# Designing a minibinder for a Streptomyces serine protease

Our target is a serine protease from Streptomyces, possibly just one domain of it.

Target sequence: MLSHEDALAEARAFLDRTLTDGQYTIVLQPELTKEHAVAWAVRFDSQEHLDTGDMTRAPFTRVVIVPKDGAEPPYFPPSHLSVAELNARLAGPAGSAGPAPVASGT

Starting minibinder: SEERRALEKRRDELLAEYQEKHDAYVERGIVVYDEFQGAGRPADKASNRELQAMYESAEKVLYEVLDVMDELAQ

Folding the sequences together gives this model.
Amino acid sequence: MLSHEDALAEARAFLDRTLTDGQYTIVLQPELTKEHAVAWAVRFDSQEHLDTGDMTRAPFTRVVIVPKDGAEPPYFPPSHLSVAELNARLAGPAGSAGPAPVASGT
Amino acid sequence: SEERRALEKRRDELLAEYQEKHDAYVERGIVVYDEFQGAGRPADKASNRELQAMYESAEKVLYEVLDVMDELAQ
Repeated sequence: MLSHEDALAEARAFLDRTLTDGQYTIVLQPELTKEHAVAWAVRFDSQEHLDTGDMTRAPFTRVVIVPKDGAEPPYFPPSHLSVAELNARLAGPAGSAGPAPVASGT
Repeated sequence: SEERRALEKRRDELLAEYQEKHDAYVERGIVVYDEFQGAGRPADKASNRELQAMYESAEKVLYEVLDVMDELAQ
């Protein structure tokens, strides 16, 4: 079973490999992270949003689900828009500038 | 059991509600982003409050999904 500290480390690794466009300075929020019996809901935000209150500077998804069992990987809560679509919207004024194929989806 | 099937149905219903609310939040967020970042301006206070409220509404439902998943795991 993953501890609170383990869940934060797993979430950091997941975020580093999935939010790669460099638009955000990711800050984990351990004080807002919630424990459930099956998983940790690890909260995070961008420093840019925290400094300004500007929601257009915030990631659209600010929670990572980390299963406690440890054999299952972390994931973003399900949504109809893929991680690639979200990243494209957040990459800049014109969206993605010719994305490399993204293997993951939701 | 009847109780387990009811919990599974509630989980699925809550998950669908979360997805709908989160998608609405994202669609609105994209519109606000295009309006203000395209003009080189930070989003105004009303837009930020609206987006935050939409995010929090979806997040509340997400935690309800997790609560039901905890019950199913018992």

Every structure and outcome here is computed rather than measured, with effects on binding read from how the predicted complexes score.

## Mutant 1

We begin with Q to A at position 37, and computed binding holds about level. This glutamine, in the binder's first helix, only grazes target T56 and R57, and alanine still brushes T56, so there seems little to lose. Elsewhere, binder D23 drops its hydrogen bond to the backbone of target H80, and binder I30 leaves target R89. The starting design remains the incumbent.

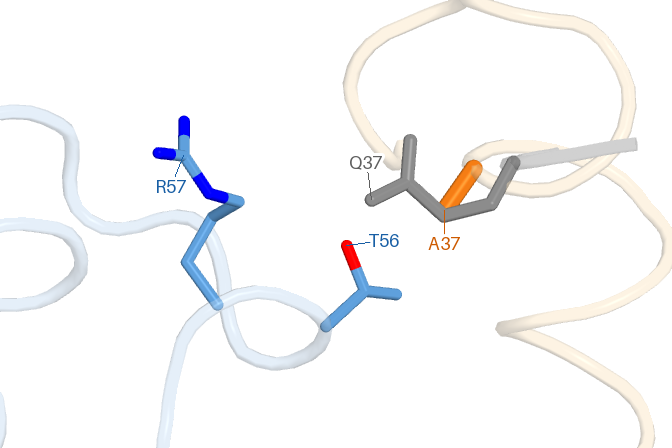
Q to A at position 37 beside target T56 and R57, with the old side chain gray, the new one orange and target residues blue. Each close-up shows one of several predicted models, with close polar atoms joined by dashes; the text goes by what most predictions agree on, which may be fewer bonds.

## Mutant 2

Next comes V to T at position 32, which the calculation treats as neutral. Valine, also in the first helix, skims target T56, while the similarly sized but more polar threonine rests against it. Binder H22 also gains a hydrogen bond to target T61. Extra contacts bring no clear predicted benefit here, and we keep the incumbent.

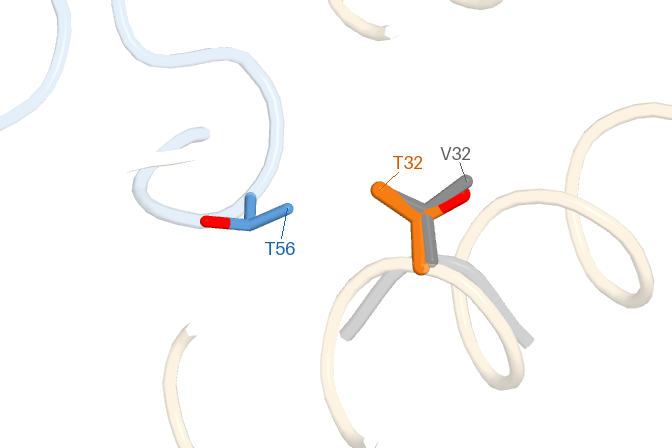
V to T at position 32, with target T56.

## Mutant 3

Now take H to K at position 22. Computed binding goes down. From the first helix, histidine hydrogen-bonds to the backbone of target F60, whereas lysine simply lies against target T61. A compact, rigid ring probably presents its polar group to this loop better than a long, flexible chain does. The histidine stays.

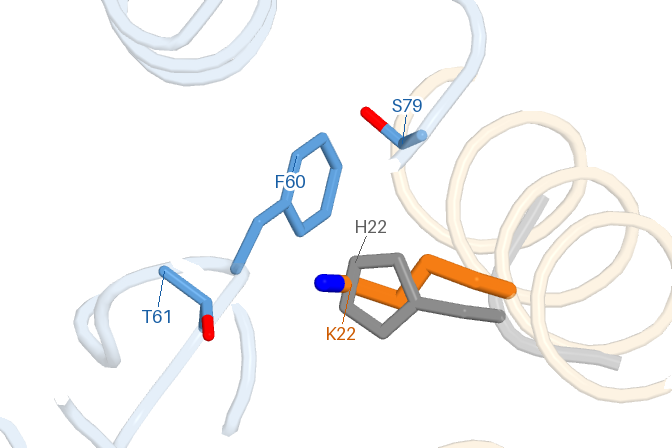
H to K at position 22, with target F60, T61 and S79.

## Mutant 4

Here we have D to T at position 23 and Y to R at position 25, a pair disfavored by the calculation. Binder D23 hydrogen-bonds to both the side chain and backbone of target H80, while threonine keeps only the packing. Binder Y25 lies against target M55 and F60. Arginine stays on F60 and bonds to its backbone, but gives up M55. Either first-helix edit could be responsible, and neither is kept.

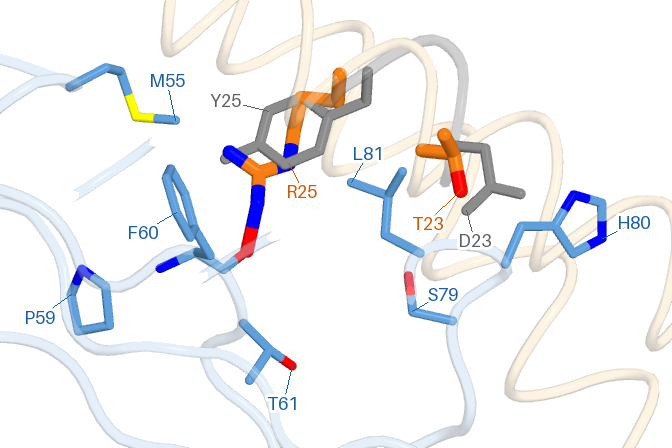
D to T at position 23 and Y to R at position 25, with target M55, F60 and H80.

## Mutant 5

This mutant combines I to Y at position 30 with L to Y at position 51, for a large predicted loss. Binder I30 touches target F60 and R89, and its replacement retains only F60. In the second helix, position 51 meets target M55 with either side chain. Meanwhile, binder H22 and D23 lose their bonds to the target backbone, and binder Y25 leaves M55. Perhaps the added bulk unsettles the neighbors, though we cannot say which ring matters. The incumbent stands.

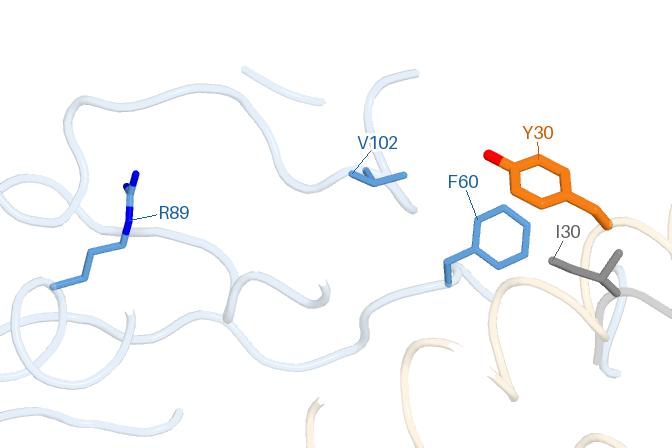
I to Y at position 30, with target F60 and R89.

## Mutant 6

With Y to F at position 63, the prediction is essentially unchanged. This second-helix tyrosine rests on target K34 and A41, and phenylalanine keeps K34. Elsewhere, binder Y25 gains a hydrogen bond to target R62, while binder D23 loses one to the backbone of target H80. The hydroxyl at 63 appears dispensable, but the edit is not carried forward.

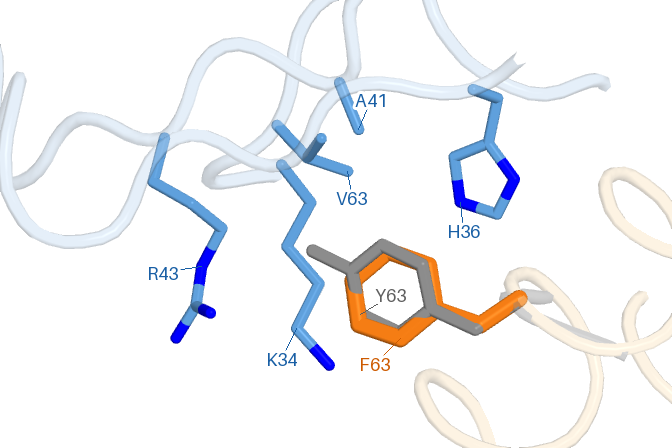
Y to F at position 63, with target K34 and A41.

## Mutant 7

We turn to Q to A at position 52, which is predicted to be advantageous. Glutamine, in the second helix, presses against target M55, and alanine touches it only lightly. Yet binder Y25 now hydrogen-bonds to target R62, and binder V32 settles onto target T56. A small, helix-friendly residue may let the surrounding surface fit better. Both new contacts also appear separately in neutral mutants, however, so they are an incomplete explanation. This becomes the incumbent.

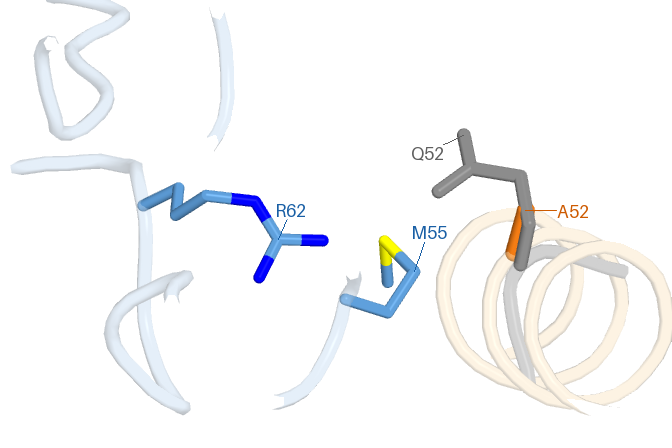
Q to A at position 52, with target M55 and R62.

## Mutant 8

Consider E to R at position 59 together with D to L at position 70. Computed binding goes down sharply. In the incumbent's second helix, E59 forms a salt bridge with target R43, and D70 hydrogen-bonds to target H36 and the backbone of target A37 and V38. The mutant cannot be placed reliably, so we have no new contacts to read. Arginine facing arginine could repel, and leucine's side chain cannot hydrogen-bond, but those possibilities remain untangled by no single edit here. Both acids stay.

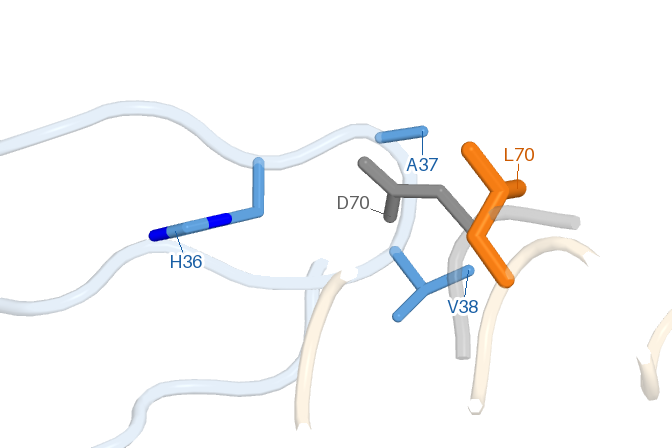
D to L at position 70, with target H36, A37 and V38.

## Mutant 9

Next are A to R at position 6 and Y to N at position 33, and the result is superior by the score. Both lie in the first helix. Position 6 has no lasting contact with the target before or after, and asparagine at 33 touches target T56 and L90 just as tyrosine does. Binder Q37 even loses a hydrogen bond to target D54. The contacts do not explain the predicted gain, and neither edit can claim it alone. Both join A52 in the new incumbent.

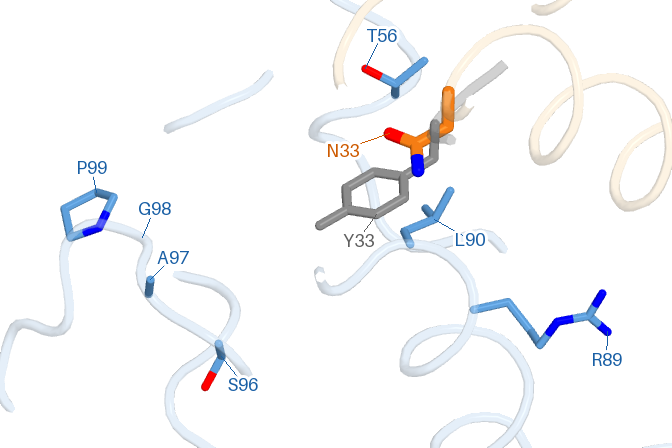
Y to N at position 33, with target T56 and L90.

## Mutant 10

Moving to the loop between the binder's helices, A to F at position 43 is predicted to be very damaging. Binder A43 uses its backbone to hydrogen-bond with target D54. Phenylalanine leans on D54 without that bond, and binder N48 loses its packing against the same residue. Binder H22 gains a bond to target T61, but a large nonpolar ring seems a poor fit for this close, polar approach. We keep alanine.

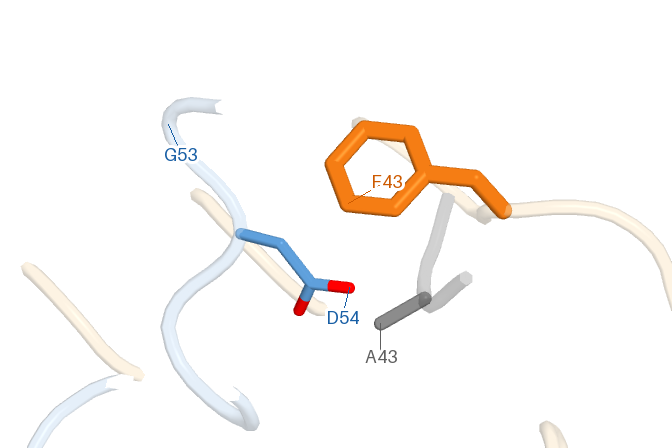
A to F at position 43, with target G53 and D54 and the old binder overlaid on the new pose.

## Mutant 11

Now we pair V to L at position 26 with Y to D at position 55, and the calculation strongly disfavors the result. Either residue at 26 contacts target F60 and L86. Binder Y55, in the second helix, lies against target R62 and hydrogen-bonds to its backbone, while aspartate forms a salt bridge with R62 instead. Binder Y25 and I30 both leave target F60, and Y25 loses its bond to R62. The charge pair apparently cannot offset these losses, which could stem from either edit. The incumbent is unchanged.

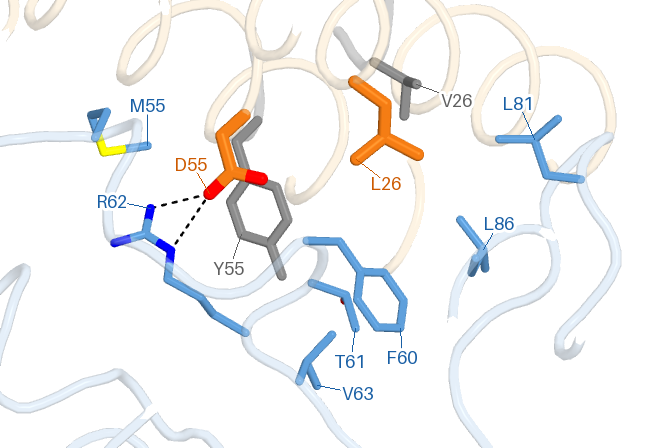
V to L at position 26 and Y to D at position 55, with target F60, R62 and L86.

## Mutant 12

Y to G at position 55, with M to I at position 69, gives a steep predicted loss. Glycine abandons both the packing and the hydrogen bond at target R62, and it tends to destabilize helices. Binder position 69 is peripheral, only brushing target V38 with either residue. Farther off, binder L15 leaves target P78. The missing tyrosine is the likelier cause, although it is not isolated. Neither edit is retained.

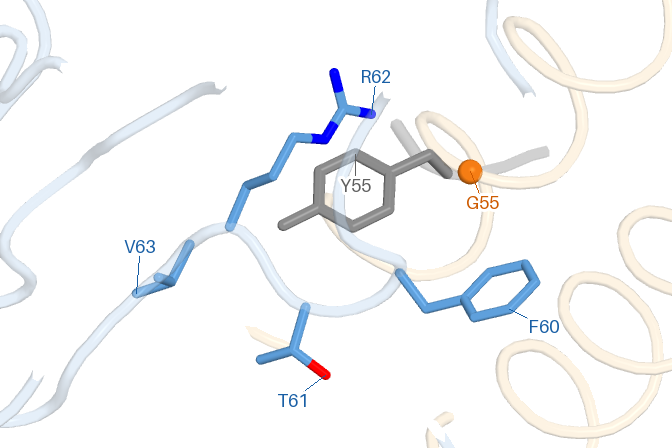
Y to G at position 55, with target F60, T61, R62 and V63.

## Mutant 13

This time the edits are Y to T at position 25 and Y to I at position 55, and the mutant is far inferior by the score. Threonine loses the tyrosine's hold on target M55, F60 and R62. Isoleucine still meets R62, but its side chain cannot bond to the backbone. Binder H22 and I30 also lose contact with target F60. Even with a new salt bridge from binder E59 to target R62, the smaller residues seem unable to cover this patch. The incumbent stays.

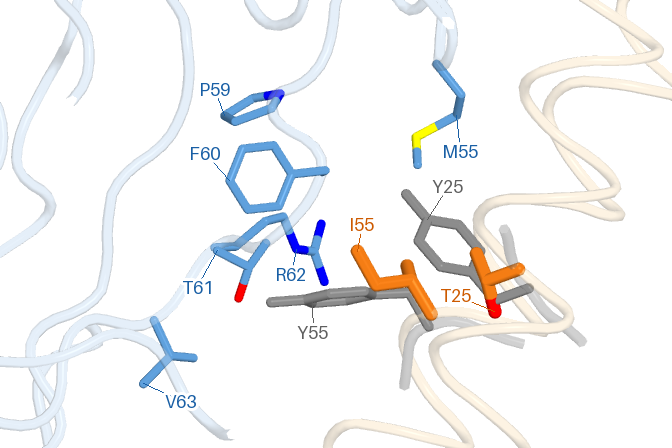
Y to T at position 25 and Y to I at position 55, with target M55, F60 and R62.

## Mutant 14

What about Y to F at position 55 on its own? Computed binding goes down. The ring still lies against target R62, and binder L62 picks up target V63, but the hydrogen bond to the R62 backbone disappears. Since only a hydroxyl is removed, we can infer that this bond matters. That fits the aspartate, glycine and isoleucine mutants, which all lack it too. Tyrosine remains.

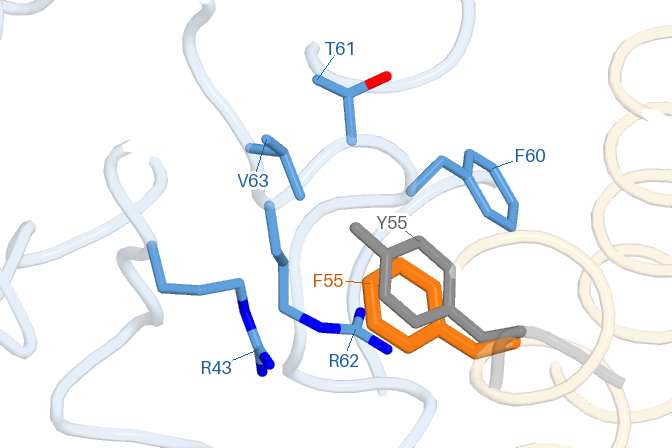
Y to F at position 55, with target T61, R62 and V63.

## Mutant 15

Here L to Y at position 51 comes with D to Y at position 70, and the pair is predicted to be severely damaging. Binder L51 normally rests on target M55, and binder D70 bonds to the target loop from H36 to V38. No dependable arrangement emerges for the mutant. Crowding or lost hydrogen bonds are plausible causes, but both positions have only been edited alongside another, so we cannot divide the blame. We keep the incumbent.

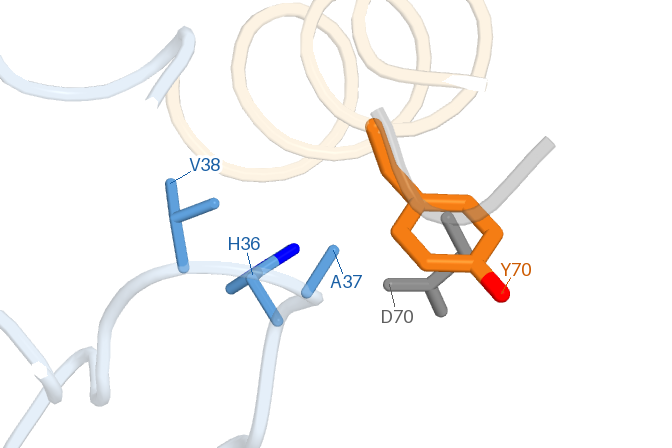
D to Y at position 70, with target H36, A37 and V38.

## Mutant 16

Take L to W at position 62, in the second helix. The calculation disfavors it. Leucine touches target P77, while tryptophan spreads over target I65, Y75, P77 and P78, and binder Q19 gains hydrogen bonds to target P78 and H80. However, binder H22 and Y25 stop packing against target F60, and Y25 loses its bond to target R62. The larger ring may improve its own surroundings at the expense of the fit elsewhere. Leucine stays.

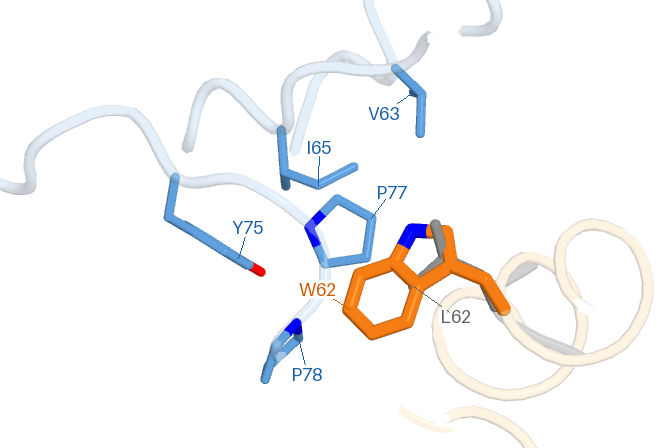
L to W at position 62, with target I65, Y75, P77 and P78.

## Mutant 17

Back in the binder's loop, P to V at position 42 brings a predicted loss. Proline only skims target D54, and valine sits more firmly against it, so lost contact is not the explanation. Proline's rigidity may help shape the loop that presents binder A43 to D54. The incumbent holds.

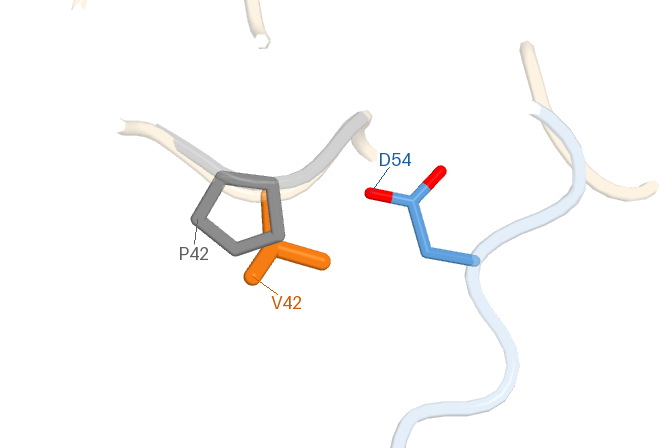
P to V at position 42, with target D54.

## What this target wants

The overall best is mutant 9, carrying A to R at position 6, Y to N at position 33 and Q to A at position 52. It is far superior to the start by the score, and its interface is predicted with confidence.

Final sequence: SEERRRLEKRRDELLAEYQEKHDAYVERGIVVNDEFQGAGRPADKASNRELAAMYESAEKVLYEVLDVMDELAQ

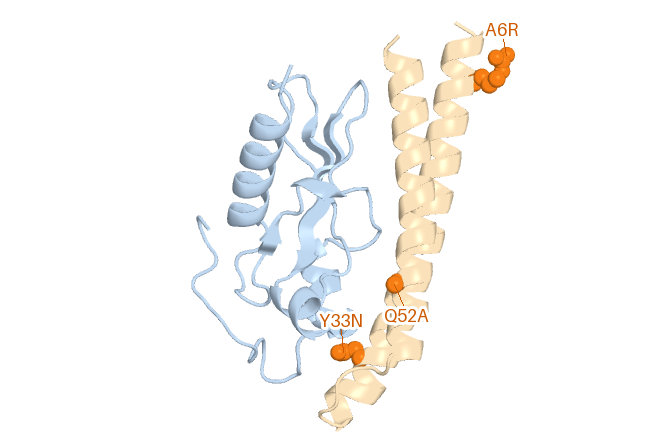
The whole final complex, with the target pale blue, the binder pale orange and side chains that differ from the start as orange spheres.

The predictions favor nonpolar cover over target M55 and F60, supplied in this design by binder Y25, V26, I30 and L51, with a small alanine at 52. Around that patch, they favor well-placed hydrogen bonds: histidine at binder position 22 to the backbone of target F60, and tyrosine at 55 to the backbone of target R62. They also favor keeping the binder's P42 and A43 beside target D54, which binder N48 contacts too.

Binder D23, E59 and D70 offer acidic partners to target H80, R43 and the H36 to V38 loop, respectively. The calculation favors keeping them, although that evidence comes from paired edits, as does the support for the nonpolar cover. Conservative edits at binder positions 32 and 63, and alanine at 37, are predicted to be tolerated.

Finally, the predictions argue against bulky rings at binder positions 43 and 62, and less certainly at 30, 51 and 70. They favor preserving the fit around target F60 and the hydrogen bonds already in place over simply adding contact.